# Design review: a nanobody against a Fido domain protein

The target is a Fido domain-containing protein from the Bacteroidota/Chlorobiota group, and the sequence used may be a single domain of it. The site is mostly helical and also takes in the N-terminal loop.

Target sequence: MIDLQIVEEYHNALIDQFGGNKGVRDIAGLEAALARPYMTFDQQDLYPTAIDKAAAVFESVIINHPFVDGNKRVAYLLLRLTLRDAHITMLASQIEKYDMAVSASMGHINFDQIKAWITQHSIKTQ

Starting nanobody, 125 residues: QVQLVESGGGVVQPGRSLRLSCAASGSISGIDIMGWYRQAPGKQRELVASILVDDGSTNYADSVKGRFTISRDNSKNTMYLQMNSLKPEDTAVYYCYAYAVTGGSLVSGRLYQYWGQGTQVTVSS

Backbone model:
Amino acid sequence: MIDLQIVEEYHNALIDQFGGNKGVRDIAGLEAALARPYMTFDQQDLYPTAIDKAAAVFESVIINHPFVDGNKRVAYLLLRLTLRDAHITMLASQIEKYDMAVSASMGHINFDQIKAWITQHSIKTQ
Amino acid sequence: QVQLVESGGGVVQPGRSLRLSCAASGSISGIDIMGWYRQAPGKQRELVASILVDDGSTNYADSVKGRFTISRDNSKNTMYLQMNSLKPEDTAVYYCYAYAVTGGSLVSGRLYQYWGQGTQVTVSS
Repeated sequence: MIDLQIVEEYHNALIDQFGGNKGVRDIAGLEAALARPYMTFDQQDLYPTAIDKAAAVFESVIINHPFVDGNKRVAYLLLRLTLRDAHITMLASQIEKYDMAVSASMGHINFDQIKAWITQHSIKTQ
Repeated sequence: QVQLVESGGGVVQPGRSLRLSCAASGSISGIDIMGWYRQAPGKQRELVASILVDDGSTNYADSVKGRFTISRDNSKNTMYLQMNSLKPEDTAVYYCYAYAVTGGSLVSGRLYQYWGQGTQVTVSS
């Protein structure tokens, strides 16, 4: 399960370095977003693969908007680090990342489309 | 463990340029933010420039905007600070820093801040 403390510390570092306001606007929304990748139903993982988990945490942070500022940056960081643990590297351009994040925030792409986007813009490494 | 090594400092006349380098080694796959701080004698350490590894976004202190440029060469795991139009006020020890998640995944890892040992930049006539 993703550690709440490490995510809050990283968010503080992002704000310190790039500006914006610190703070968690919705702690329950943050906790729910970090827990989502590890949810089970009927004793089975709802998000069994690393891509499933990365899409789940990314979508939940974008939609729940748990921080005052920096939600897109935190969402993408969590996506990237989740994939790194499975040796998957993102190859998306800044424009491609922006378009995907905006589409997700507007509800124009769903969970399955986010997964497809990750697959299309990533490679498995050793 | 991340090791950061700065180079490129020196003594220059006002108006001249220097390029600082910061080579990163060790568990570098977890580095997410890199940048430069500086500390002048008798002053607090201040942020100079930052770069976000994910999207290449940068941020600069107001005192250096338009004169300094931070960049990163992913193939060499090296970050640079190009310092143009140097002023006596830029005299300081410059420190490379990085934030990294090391020691595993987001589940078992830790967020660490790493610092280089610093490189002296002196701008004097």

At the start, the binder surrounds target Gln17 and Phe18 with residues from all three CDRs and the framework. CDR1 and CDR2 also reach target Arg80, while CDR3 extends past target Tyr10 to the N-terminus. Every structure and outcome here is computed, and none is measured in a lab. Each candidate is made from, and compared with, the best design so far, called the template.

## 1. D55S, G56R and L106R

Binder Asp55 makes a backbone hydrogen bond to target Gln94, which binder Gly56 grazes. Binder Leu106 lies against target Ile2, Leu78 and Leu81 and pairs its backbone with Asp3. The candidate ranks far worse and has no reliable pose. Arginine plausibly suits the hydrophobic patch poorly, though the three changes cannot be separated.

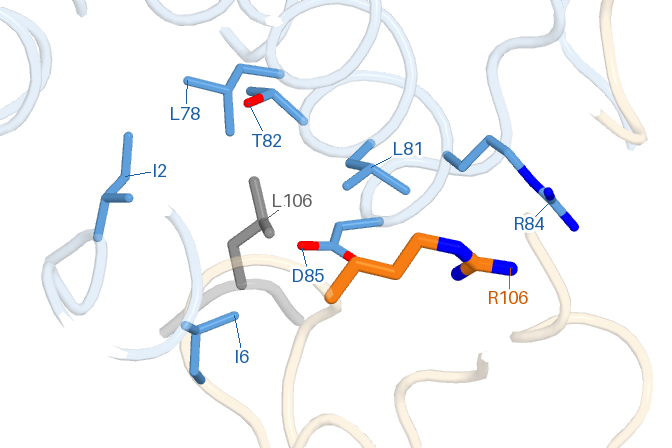
L106R near target Ile2, Leu78 and Leu81, with the old side chain gray, the new one orange and target residues blue. These views use one predicted model apiece and draw its polar contacts as dashes; the description keeps to bonds found in a majority of the models.

## 2. L52V, L106I and L111I

Three binder leucines change: Leu52 touches target Phe18 and Arg73, Leu106 the hydrophobic patch, and Leu111 target Glu9 and Tyr10. The set is predicted to diminish binding. Both isoleucines keep those contacts and add target Ile6, but the shorter Val52 loses target Arg73, and binder Ile33 and Ser50 come off target Phe18. Looser packing there may explain the decline.

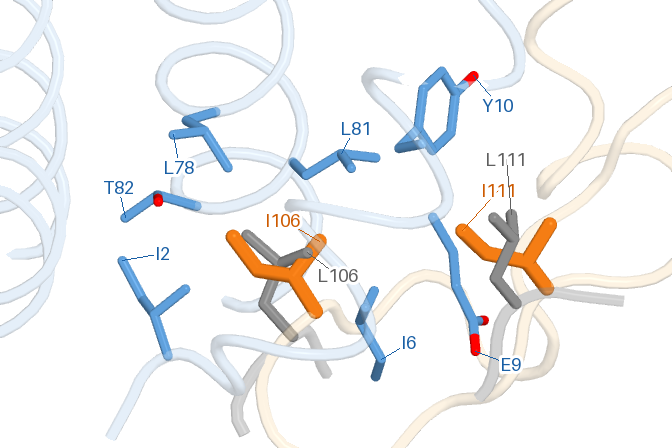
L106I and L111I beside target Ile2, Ile6, Glu9, Tyr10 and Leu81.

## 3. S50Y, D54L and V107M

Binder Ser50 hydrogen-bonds to target Gln17, Asp54 forms a salt bridge with target Arg80, and Val107 rests on target Met1. Predicted binding diminishes sharply, and the binder cannot be placed with confidence. Tyrosine may crowd the serine's space, and leucine cannot pair with arginine's charge.

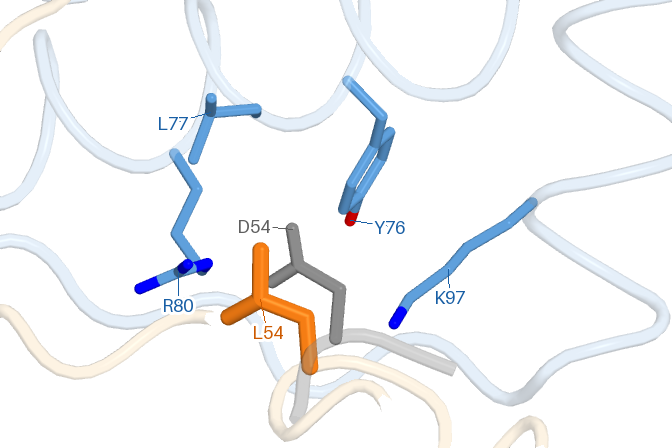
D54L, laid onto the template's pose, near target Tyr76, Leu77, Arg80 and Lys97.

## 4. V101T

Binder Val101 makes a backbone hydrogen bond to target Arg84. With threonine, similar in shape but carrying a hydroxyl, the ranking is about level and the template stays. Thr101 bonds to target Tyr10 instead, while binder Asp32 gains a salt bridge with target Arg84 and leaves Leu77. Gains and losses appear to cancel.

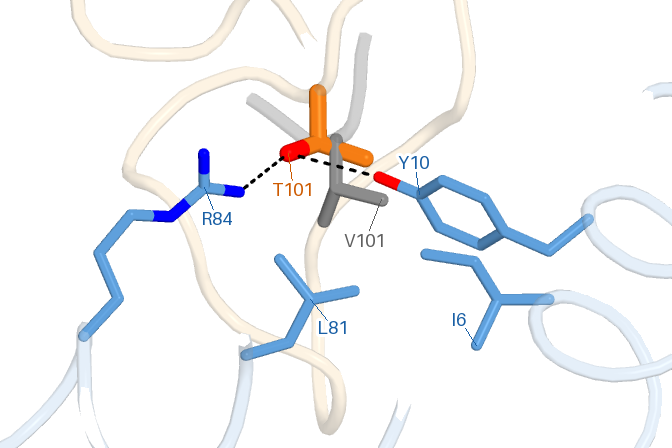
V101T among target Ile6, Tyr10, Leu81 and Arg84.

## 5. I51F and D55K

Binder Ile51 only brushes target Phe18, and binder Asp55 sits against target Gln94. This pair ranks worse. Phe51 remains marginal, Lys55 keeps the backbone bond but not the packing, and binder Asp54 loses target Tyr76. A positive charge may be unwelcome near target Arg73 and Lys97, though the bulkier Phe51 could contribute.

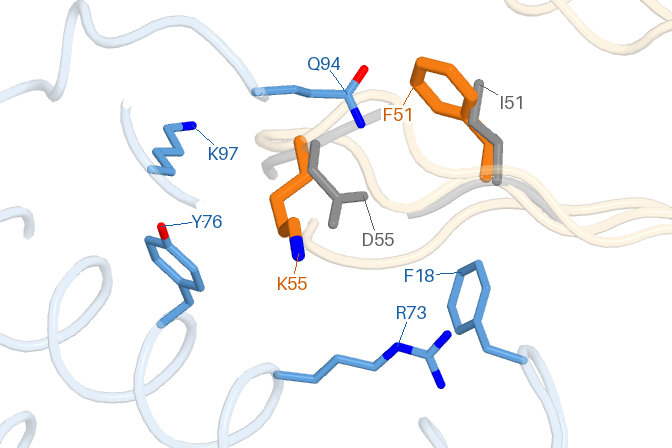
D55K and I51F with target Phe18, Arg73, Gln94 and Lys97.

## 6. V107S

Binder Val107 leans on target Met1 at the end of the chain. Serine leaves predicted binding essentially unchanged, so the change is not kept. Ser107 only skims target Met1 and Asp3, which suggests that the valine's hydrophobic contact is worth little.

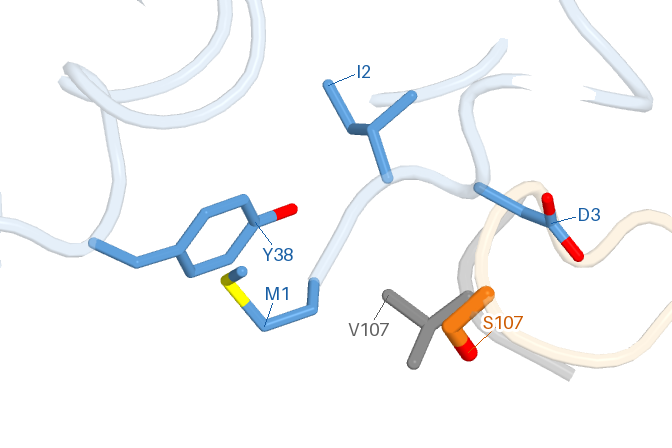
V107S beside target Met1, Ile2 and Asp3.

## 7. I33E and L111M

Binder Ile33 nestles among target Ala13, Leu14, Gln17 and Phe18, while binder Leu111 covers target Glu9 and Tyr10. The result ranks far worse, with no trustworthy pose. Burying a carboxylate on a largely nonpolar surface is the likelier cause, although the methionine is not tested alone.

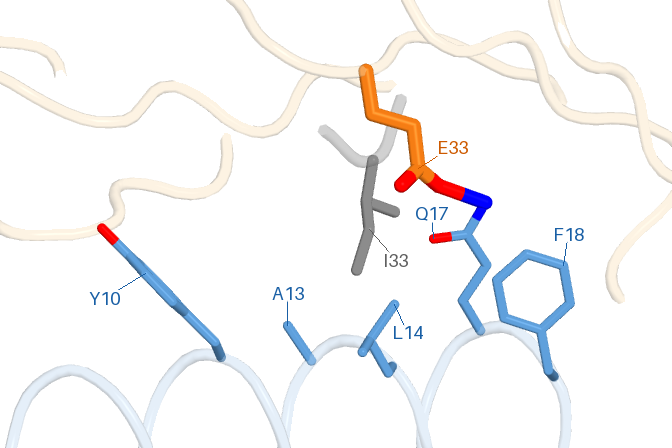
I33E facing target Ala13, Leu14, Gln17 and Phe18.

## 8. S29F, S57D and T102S

Binder Ser29 lightly touches target Arg80 and Arg84, binder Ser57 grazes target Phe18, Arg73 and Gln94, and binder Thr102 has no steady contact. Together the changes are predicted to boost binding, and all three enter the template.

Asp57 forms salt bridges with target Arg73 and Lys97, whereas Phe29 stays marginal and Ser102 unengaged. Binder Asp32 also gains a bridge to target Arg84. An acid between two basic residues is the most plausible source of the gain, but it is not isolated.

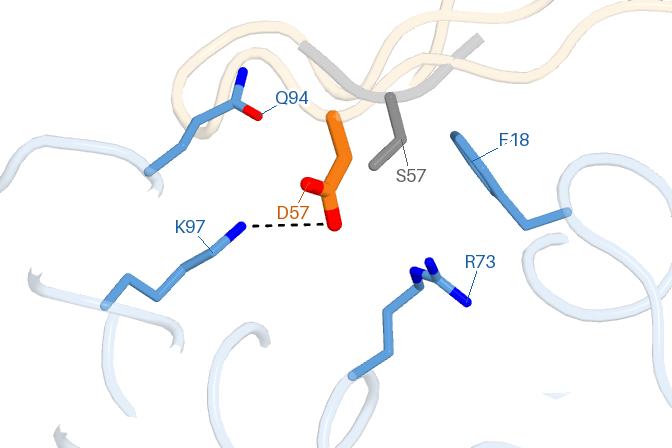
S57D near target Phe18, Arg73, Gln94 and Lys97.

## 9. G30S and D57M

Binder Gly30 just reaches target Arg84, and binder Asp57 holds its two salt bridges. The candidate ranks worse. Ser30 is as peripheral as the glycine, and Met57 lies against target Arg73 with both bridges gone. Nonpolar contact seems a poor substitute for charge pairing.

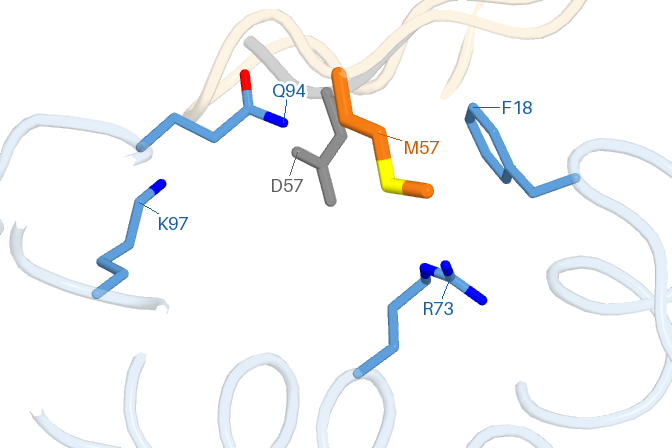
D57M with target Arg73 and Lys97.

## 10. G30Y, D57I and S105Y

The bridging Asp57 changes along with two peripheral binder residues, Gly30 near target Arg84 and Ser105 near target Ile6 and Asp85. Predicted binding diminishes. Tyr30 now rests on target Arg84 and Ile57 on target Phe18, while Tyr105 hardly engages. The added packing apparently fails to repay the lost salt bridges.

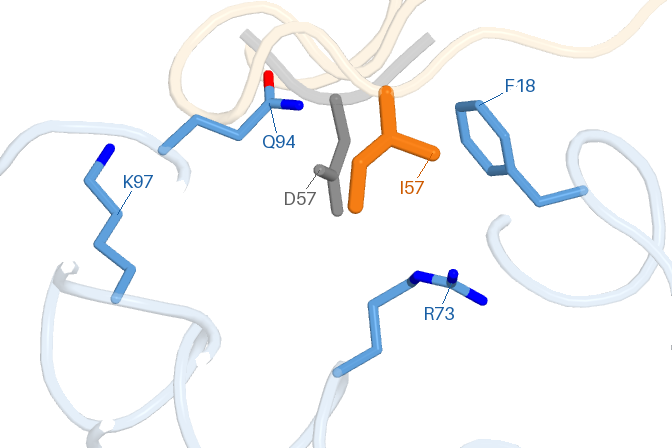
D57I beside target Phe18, Arg73 and Lys97.

## 11. I28T, F29S and D57G

Binder Ile28 has no steady contact, Phe29 skims target Arg84, and Asp57 pairs with target Arg73 and Lys97. This combination ranks worse. The restored Ser29 makes a backbone hydrogen bond to target Arg84, but Gly57 forms no bridges. Three different replacements of Asp57 now accompany a decline, which supports a role for its charge, although each comes with other changes.

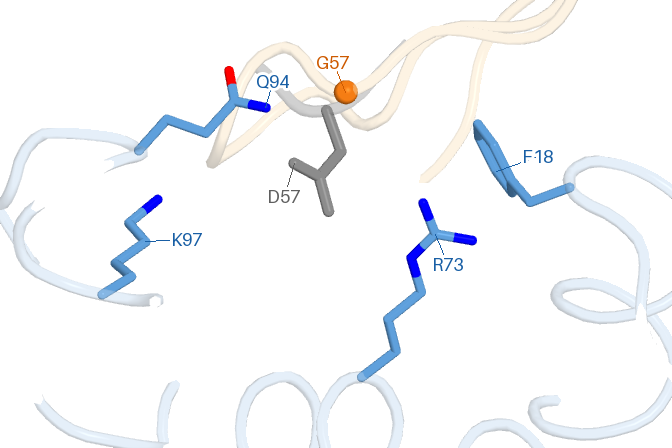
D57G near target Phe18, Arg73, Gln94 and Lys97.

## 12. S50E and D54Q

Binder Ser50 bonds to target Gln17 and touches Phe18, and binder Asp54 pairs with target Arg80. The changes are predicted to diminish binding greatly, and no dependable pose emerges. Like candidate 3, this enlarges position 50 and neutralizes position 54, so crowding, lost charge or both could be responsible.

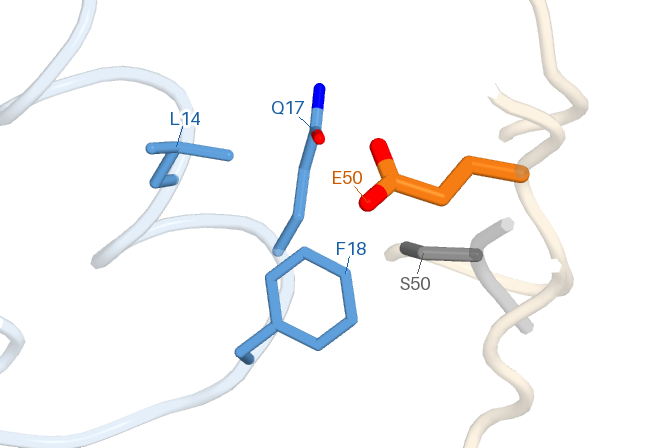
S50E next to target Leu14, Gln17 and Phe18.

## 13. I51V and Y99M

Binder Ile51 is at the fringe of target Phe18, and binder Tyr99 lies on target Ala13. The pair ranks worse. Val51 stays marginal, and Met99 keeps its predecessor's contact and adds target Tyr10. Elsewhere, binder Leu106 loses target Tyr10 and binder Leu52 loses target Leu14. These shifts may matter, but the contacts give no clear explanation.

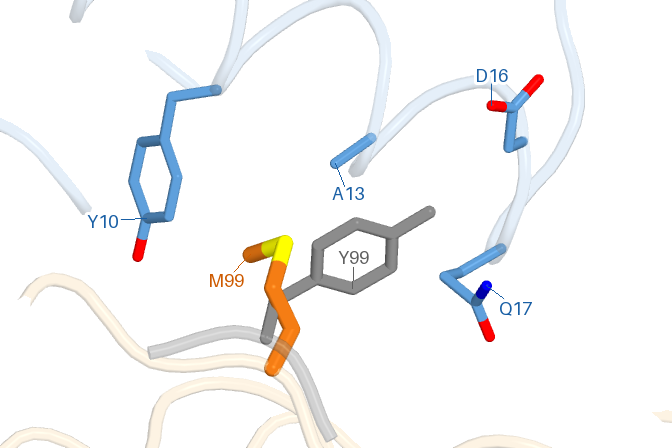
Y99M along target Tyr10, Ala13, Asp16 and Gln17.

## 14. V107S

Binder Val107 still rests on target Met1, now in a template carrying S29F, S57D and T102S. Here serine is predicted to boost binding, and it is carried forward. Ser107 keeps the same contact, so the contacts do not explain the gain. The same change is neutral in candidate 6, showing that its predicted effect depends on the surrounding design.

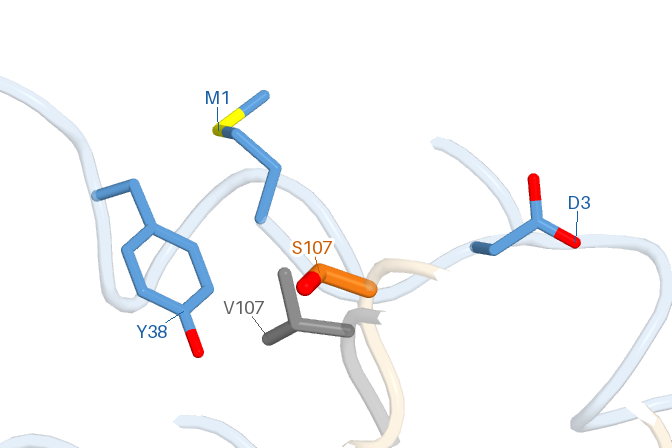
V107S with target Met1, Asp3 and Tyr38.

## 15. I28T and V101T

Binder Ile28 has no lasting target contact, and Val101 only brushes target Ile6, Tyr10 and Arg84. The candidate ranks better and becomes the template.

Thr28 remains unengaged, while Thr101 settles against target Tyr10. Binder Val53 and Gly104 gain backbone hydrogen bonds to target Arg80 and Arg84 respectively, though binder Asp57 loses its bridge to target Lys97. The loops may be seating more favorably. Neither change earns sole credit, since V101T alone is neutral in candidate 4 and I28T is never isolated.

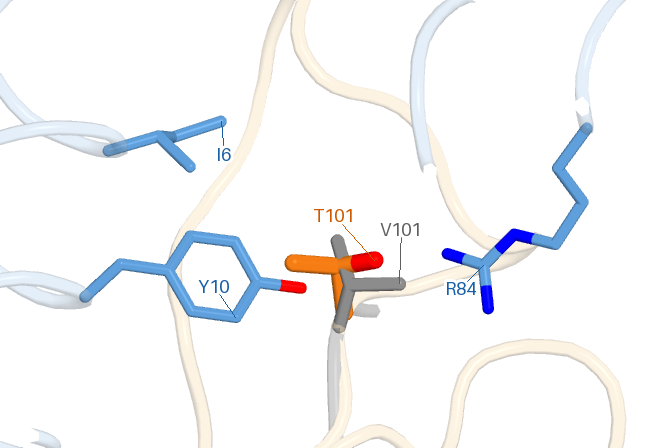
V101T beside target Ile6, Tyr10 and Arg84.

## 16. S105V

Binder Ser105 makes only glancing contact with target Ile6. This single change ranks far worse. Val105 takes up contact with target Leu81 as binder Asp32 loses it, and binder Phe29 and Val53 lose backbone bonds to target Arg84 and Arg80. The branched side chain may gain its local packing by displacing neighboring loops.

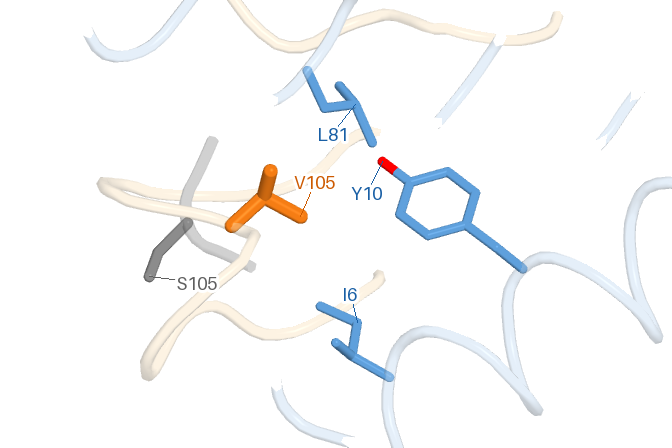
S105V near target Ile6, Tyr10 and Leu81.

## 17. I31E, G56H and Y99F

Binder Ile31 and Gly56 graze target Arg84 and Gln94 respectively, and binder Tyr99 covers target Ala13 and Gln17. Predicted binding diminishes steeply. Glu31 has no steady contact, His56 makes a backbone bond to target Gln94, and Phe99 trades target Gln17 for Glu9 and Tyr10. Binder Tyr97 also loses its bond to target Gln17. The Tyr99 hydroxyl may help position the ring, consistent with candidate 13, but the other changes could share the blame.

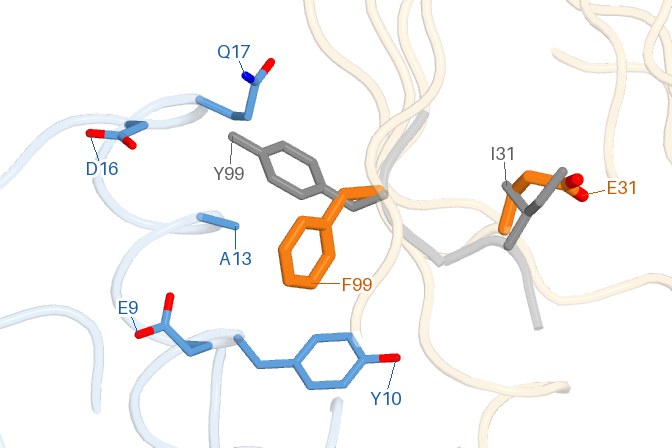
Y99F and I31E with target Glu9, Tyr10, Ala13 and Gln17.

## 18. G56A and Y97S

Binder Gly56 borders target Gln94, and binder Tyr97 both touches and hydrogen-bonds to target Gln17. The ranking holds roughly steady, and the template is retained. Ala56 stays peripheral and Ser97 loses steady contact, but binder Ile33 and Ser50 make new contacts with target Gln17, which may compensate.

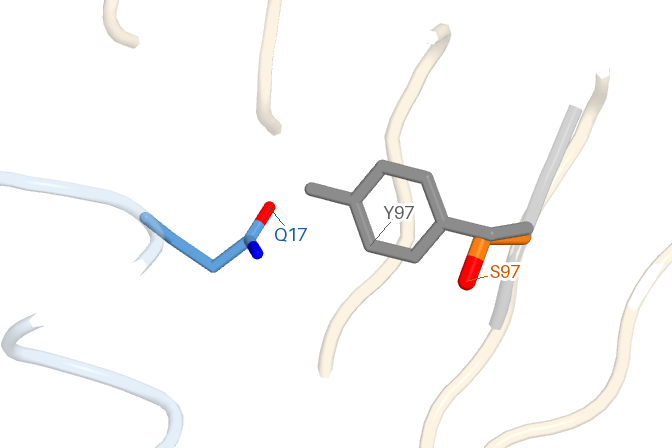
Y97S opposite target Gln17.

## The best design and what the predictions favor

Candidate 15 is the overall best and ranks far better than the start. It carries I28T, S29F, S57D, V101T, T102S and V107S, and its interface is predicted with confidence.

Final sequence: QVQLVESGGGVVQPGRSLRLSCAASGSTFGIDIMGWYRQAPGKQRELVASILVDDGDTNYADSVKGRFTISRDNSKNTMYLQMNSLKPEDTAVYYCYAYATSGGSLSSGRLYQYWGQGTQVTVSS

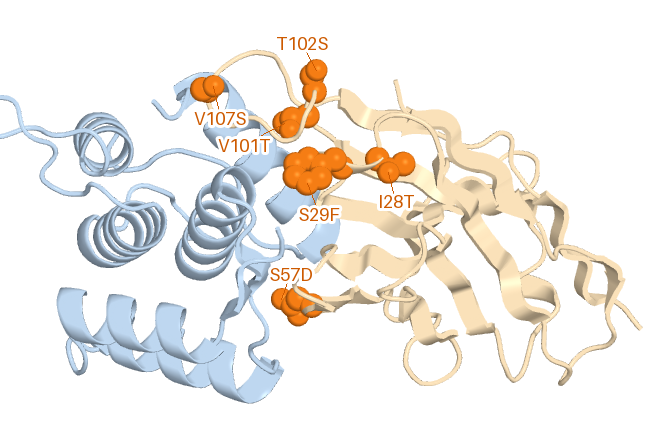
The final complex, with the target pale blue, the binder pale orange and side chains that differ from the start as orange spheres.

The predictions favor acidic side chains facing the target's basic residues. In the final design, binder Asp32 pairs with target Arg84, binder Asp55 with target Arg80 and Lys97, and binder Asp57 with target Arg73. Every candidate that replaces binder Asp54, Asp55 or Asp57 ranks worse, though always alongside other changes.

They also favor aliphatic residues on the nonpolar surfaces: binder Ile33 on target Leu14, Leu52 on target Leu14 and Phe18, Leu106 on target Ile2, Leu78 and Leu81, and Leu111 on target Tyr10. Around target Gln17, the preferred binder has a small polar Ser50 and a tyrosine at 99, with further hydrogen bonds from the unvaried Tyr37 and Asn59. Binder Tyr97 appears replaceable.

In the binder's CDR3, small polar residues at 101, 105 and 107 are favored, with the value of Thr101 and Ser107 depending on context. The predictions argue most directly against valine at binder position 105. Less directly, they discourage charge at 33 or 106, bulk at 50, and removing the CDR2 acids.